User: The target is shikimate kinase from Chloroflexota.

Target sequence: MPLRNLVITGFVGTGKTTVARILARRLGRPFLDFDEEIARRAGRSIPEIFDQDGEAAFRAMEAALCREWSTPRGWVLATGGGTCLHPANRAALAAGGHLFFLYADLNEVARRLADATDRPLLRLRPGETLLERLQALWNAREAAYRAIPHWVDTTGRSPEAVAEEILQRLHELERTDDDDPHRGPDPTL

Starting minibinder: SMTEREAAELFEKLAYVINKLQELNDRLKEAEEAGDEEEARRIRRERAEELRRHGGDFEEFEEFLRS

Folding the sequences together gives this model.
Amino acid sequence: MPLRNLVITGFVGTGKTTVARILARRLGRPFLDFDEEIARRAGRSIPEIFDQDGEAAFRAMEAALCREWSTPRGWVLATGGGTCLHPANRAALAAGGHLFFLYADLNEVARRLADATDRPLLRLRPGETLLERLQALWNAREAAYRAIPHWVDTTGRSPEAVAEEILQRLHELERTDDDDPHRGPDPTL
Amino acid sequence: SMTEREAAELFEKLAYVINKLQELNDRLKEAEEAGDEEEARRIRRERAEELRRHGGDFEEFEEFLRS
């Protein structure tokens, strides 16, 4: 029986790529980052794709990649935070694997963004302005994120601790995959 | 001034860059802990290039946040 993919997605600043790389190493499985792959195929950065071809073109590339990865291959996949907003993308990835959504307290997300960018976000000094924008983004996306089956809180946790929780939950899911009596013959693998 | 839709699109572009910068910071920490000075210097250069390459978009987003 073919091994399902492990798909890591999440809100901005939650460390999803780092966590996915740790998981791939610990599982001894191949790894793919969707945003890196899209950029590689396009020969341009994601911002360049947005500027030159528009967001719709980027989302079409995302959707195509989700369809390519709609079957079990035993890979660890990392996606951008917008990938699973579209129901067809969620459904495609779920057909081939187990989806985990990483989130954190928005105050911590704001701090992580400030740290990561090394930019004078100090002009946003009460951090309330950035926090308000993050809250608005979360509110706009929450219903779509709630459709993702497995949520992992990263607040105050190292990437290693987050990966350990996902490993434990994945082992249980994979035991259930092997035991599923309703799973018919798999013509693909 | 930028509309909410334009700000959302800009944030989508920047989220990719921010995710990459966060990964580079995590890898830098790994390299420093391992004493791998050559890798640490390489990562610092890559991080600096990403910040420079996208500086205009970050400045535009910062302006939006102030409005």

Expert: Every effect here comes from comparing predicted interfaces, so structures and outcomes alike are computed, not measured.

User: What do N19Y, E23W and L65I do to the binder's affinity?

Expert: They sharply lower predicted affinity. In the starting binder, N19 grazes target K16, E23 forms a salt bridge with target R21, and L65 rests against target T129, L130 and R133. Two large rings may crowd the first helix's binding face, but this candidate has no reliable placement to confirm that.

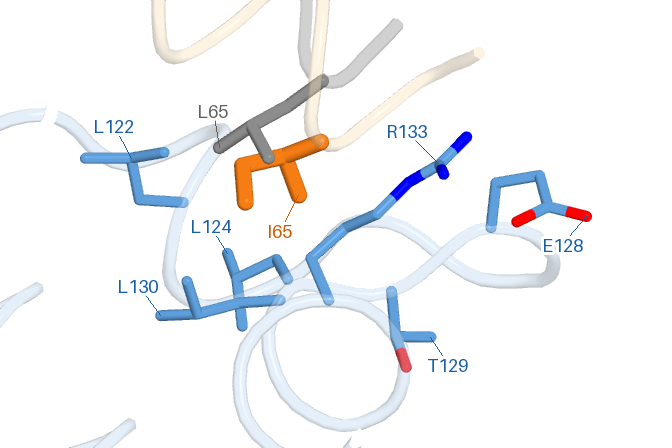
L65I near target T129, L130 and R133, with the old side chain gray, the new one orange and target residues blue. Each close-up shows one of several predicted models, with close polar atoms joined by dashes; a bond that most other predictions lack is treated as absent in the text.

User: Give a verdict on E23Y with E62V: tighter, looser or the same?

Expert: Much looser, by prediction. The replacements remove the charges that pair binder E23 with target R21 and binder E62 with target R119. Losing both is a plausible cause, though the new contacts are uncertain.

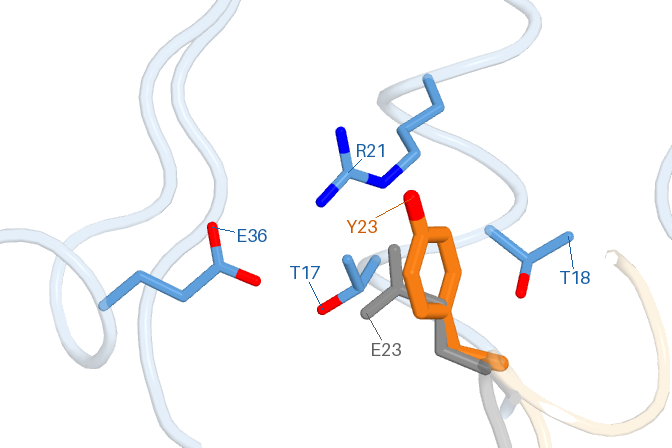
E23Y, overlaid on the earlier design's pose, near target T17, R21 and E36.

User: With L51A and E62D, how would the binder fare against the running best?

Expert: Likely worse. On the second helix, alanine at 51 loses leucine's contact with target T117. Binder D62 keeps the salt bridge to target R119 but no longer reaches target L121. Shorter side chains seem to thin the packing here, and binder E4 also loses its bridge to target R133.

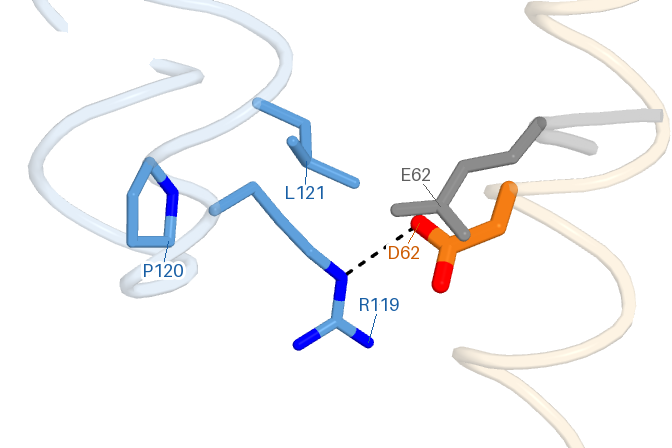
E62D beside target R119, P120 and L121.

User: Would Y16R, I18H and L21I make it bind any differently?

Expert: Yes, far more weakly in the prediction. Binder Y16 lies against target D35 and I46, while binder I18 and L21 together cover target L113, A116 and T117. Added polarity and altered branching may spoil that fit, but no dependable bound structure emerges.

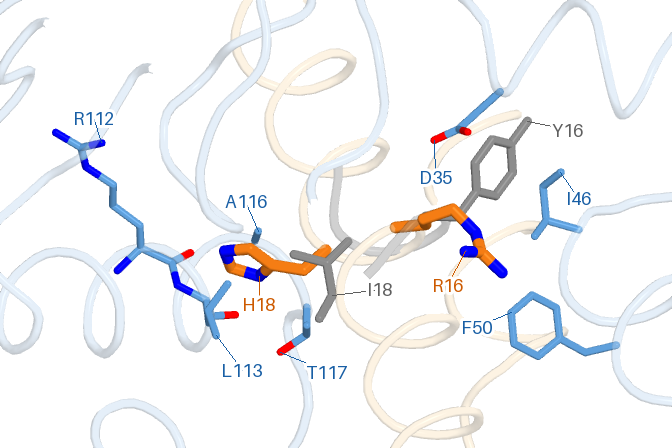
Y16R and I18H, overlaid on the earlier design's pose, near target D35, I46, L113 and T117.

User: What do E9D and R47F do to affinity?

Expert: They lower computed affinity greatly. Binder E9 sits near the like charge of target E55, and aspartate keeps that charge. Binder R47 donates a hydrogen bond to the backbone of target A116, which phenylalanine's side chain cannot do. That loss may matter, though the candidate's position is unresolved.

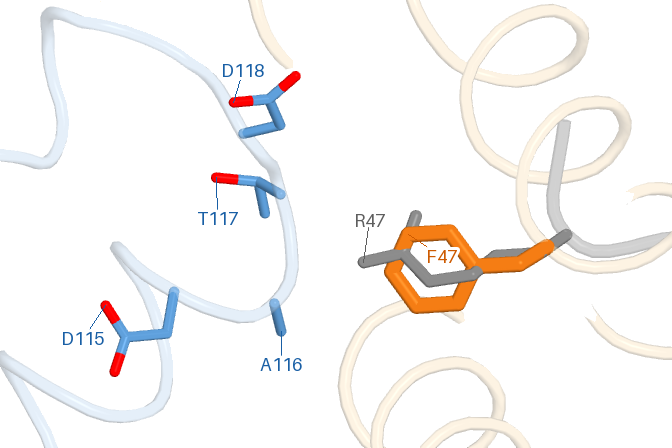
R47F near target A116, T117 and D118.

User: Tighter, looser or the same with E23D and H54Y?

Expert: Tighter, as modelled. Binder D23 keeps glutamate's contact with target T17 and salt bridge to target R21. Binder Y54 still leans on target P47 and adds a hydrogen bond to target S45, while binder Q22 loses one to target G15. The new bond may help, but neither replacement is tested alone. Both carry forward in the new running best.

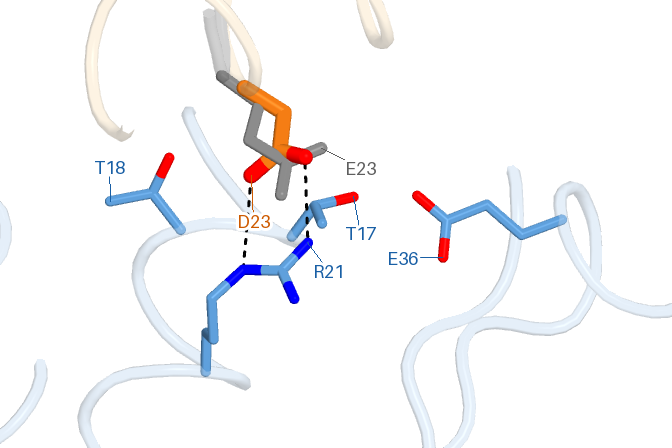
E23D among target T17, T18, R21 and E36.

User: How would a candidate carrying L21A, R47I and F64Y compare?

Expert: Likely far worse. Binder L21 touches target T117, whereas A21 only brushes target A116. Binder I47 gives up arginine's hydrogen bond to target A116 and salt bridge to target D118, and Y64 here loses the ring's contact with target R133. A loosened grip on the target's 116–118 stretch may account for part of the drop.

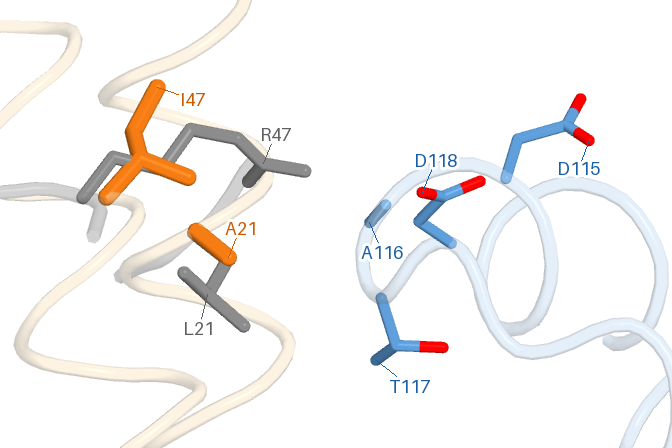
R47I and L21A beside target A116, T117 and D118.

User: Would R27Y with Y54S change the binding?

Expert: No, predicted binding is essentially unchanged. Binder R27 sits near the like charge of target R21, whereas Y27 hydrogen-bonds to that arginine and lies against it and target T18. Binder S54 loses the contacts with target S45 and P47, and D23 trades its salt bridge for hydrogen bonds. Gains and losses may cancel, and the running best stays.

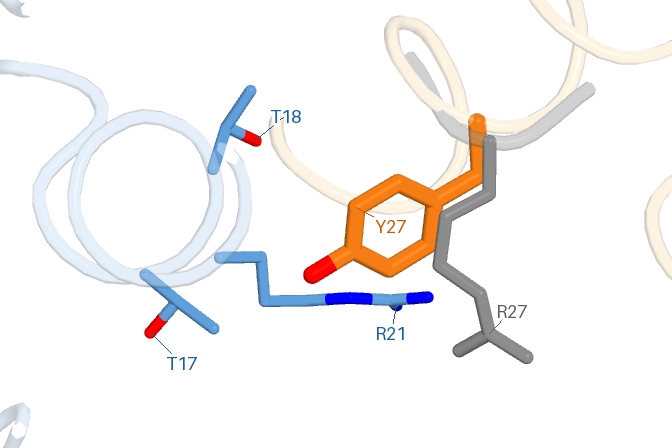
R27Y near target T17, T18 and R21.

User: What is the effect of I18N, G55D and F64V on affinity?

Expert: Predicted affinity falls. Binder N18 still meets target L113, but sets a polar amide against a hydrophobic partner. Binder D55 replaces glycine's backbone hydrogen bond to target R119 with a salt bridge, and the smaller V64 hardly reaches target R133. Binder Q22 also loses its bond to target G13, so several causes are possible.

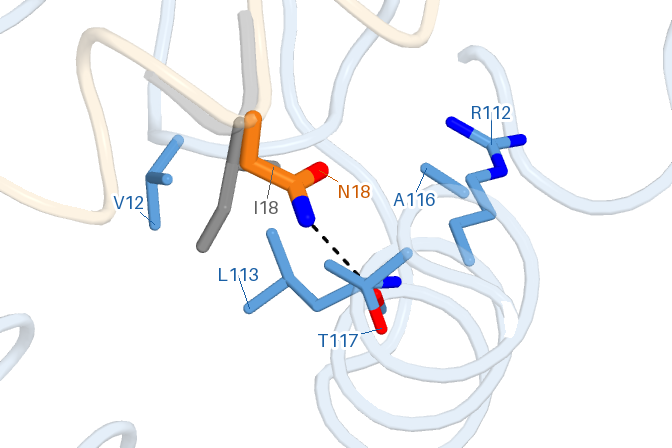
I18N among target V12, L113, A116 and T117.

User: What is the verdict on Y16Q with N19Q?

Expert: Much looser binding is predicted. Glutamine at binder 16 removes the ring that covers target D35 and I46, and at 19 it lengthens a side chain close to target V12, G13 and K16. With no trustworthy placement, lost packing and crowding remain guesses.

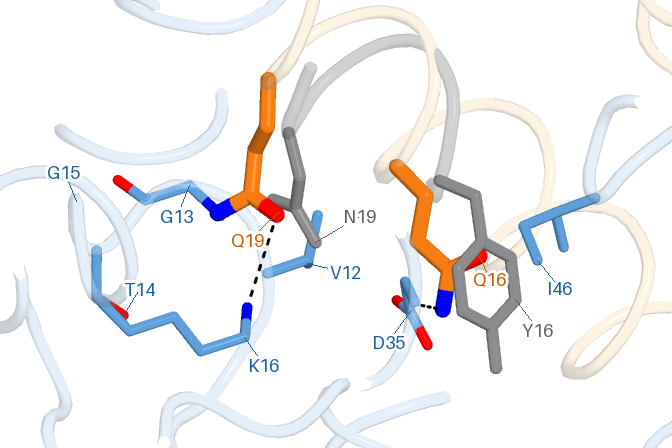
Y16Q and N19Q near target G13, K16, D35 and I46.

User: Were the binder to carry Q22E, D23L and N25D, how would it fare?

Expert: Likely worse than the running best. Binder Q22 hydrogen-bonds to the backbone of target G13, and glutamate, lacking the amide donor, loses that bond. Binder L23 cannot pair with target R21, and D25 loses a faint contact with target D115 and A116. This patch appears to reward well-matched polar groups.

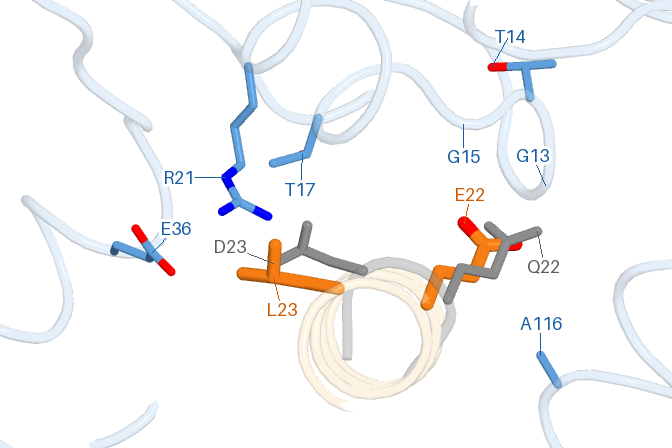
Q22E and D23L near target G13, G15, T17 and R21.

User: Would E4W, D23Q and R47F leave it binding any differently?

Expert: Yes, it is expected to bind far more weakly. Binder E4, D23 and R47 form salt bridges with target R133, R21 and D118 respectively, and every replacement is neutral. Lost charge pairing is a reasonable inference, but the modelled complex is too uncertain to show it.

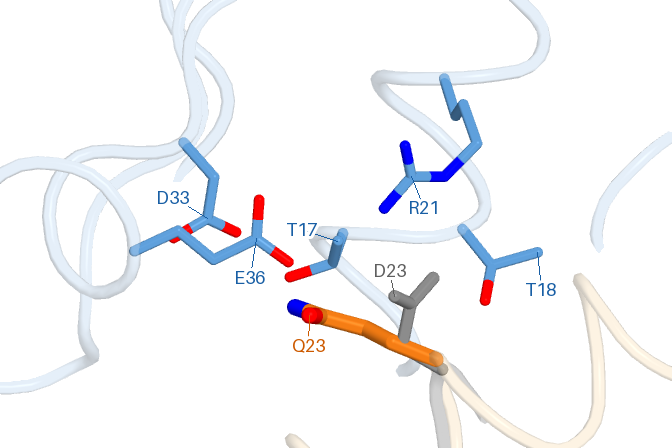
D23Q, overlaid on the earlier design's pose, near target T17, R21 and E36.

User: What do D23R and Y54F do to affinity?

Expert: They lower it in the prediction. Reversing the charge at binder 23 switches its salt bridge from target R21 to target E36. Binder F54 stays on target P47 but lacks the hydroxyl that bonds to target S45. Binder E30 also loses its bridge to target R25, and the new contacts apparently fail to compensate.

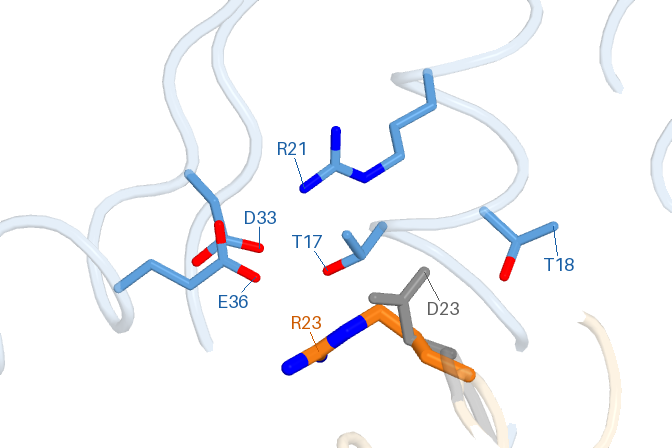
D23R among target T17, R21, D33 and E36.

User: Give a verdict on D26Y with F64Y.

Expert: Tighter, as computed. Binder D26 contacts only target T18, whereas Y26 spreads across target T18, I22, P159 and E160 and hydrogen-bonds to the last. Binder Y64 keeps the ring against target R133 and adds a hydrogen bond to it. Broader coverage probably helps, though the two effects cannot be separated. Both replacements join the running best.

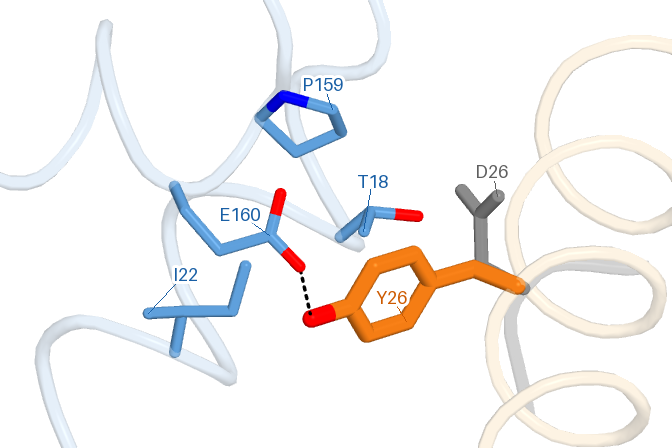
D26Y with target T18, I22, P159 and E160.

User: How would E9I, Y54H and D57L fare against that design?

Expert: Likely better, and all three are kept. Binder E9 and D57 have no stable target partners, while I9 meets target F50 and E55, and L57 meets target P47. Binder H54 stays on that proline but gives up the bond to target S45. Hydrophobic packing in place of idle acids plausibly outweighs that loss.

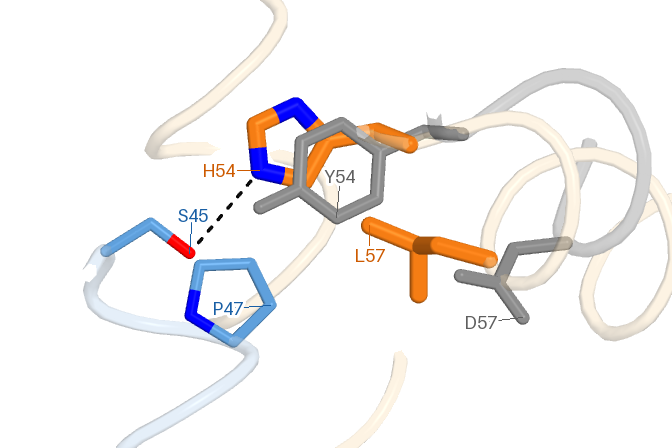
Y54H and D57L beside target S45 and P47.

User: Which design comes out best, and what does this target want from a binder?

Expert: That last candidate is best, with predicted binding far better than the start's. It carries E9I, E23D, D26Y, D57L and F64Y, with histidine back at 54.

Final sequence: SMTEREAAILFEKLAYVINKLQDLNYRLKEAEEAGDEEEARRIRRERAEELRRHGGLFEEFEEYLRS

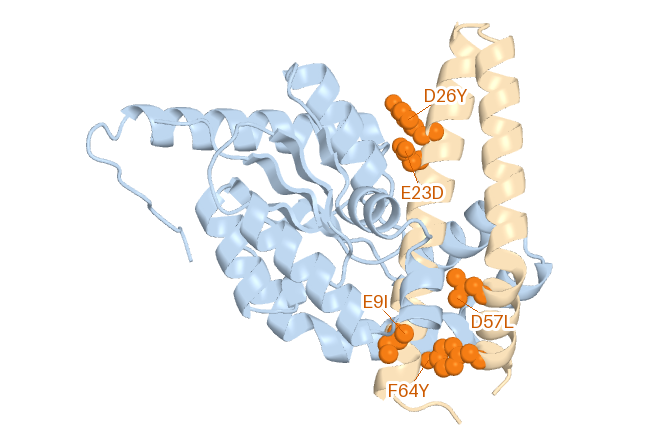
The whole final complex, with the target pale blue, the binder pale orange and side chains that differ from the start as orange spheres.

The predictions favor hydrophobic or aromatic side chains at several patches. Binder I9, Y16 and L57 cover the region of target I46, P47 and F50. Binder I18, L21 and L51 cover target L113, A116 and T117, while binder F11, Y64 and L65 line the target helix around R133. Binder Y26 extends the interface to target P159 and E160.

Around these, they favor matched polar groups: an amide at binder 22 for the backbone of target G13, acids at binder 23 and 62 for target R21 and R119, and arginine at binder 47 for target A116 and D118. Binder 54 accommodates histidine or tyrosine.

They disfavor candidates that remove the acid at binder 23, replace Y16 or R47, enlarge N19, make I18 polar, or shrink L21 or L51. Since every candidate combines replacements, these preferences are inferences from groups of changes.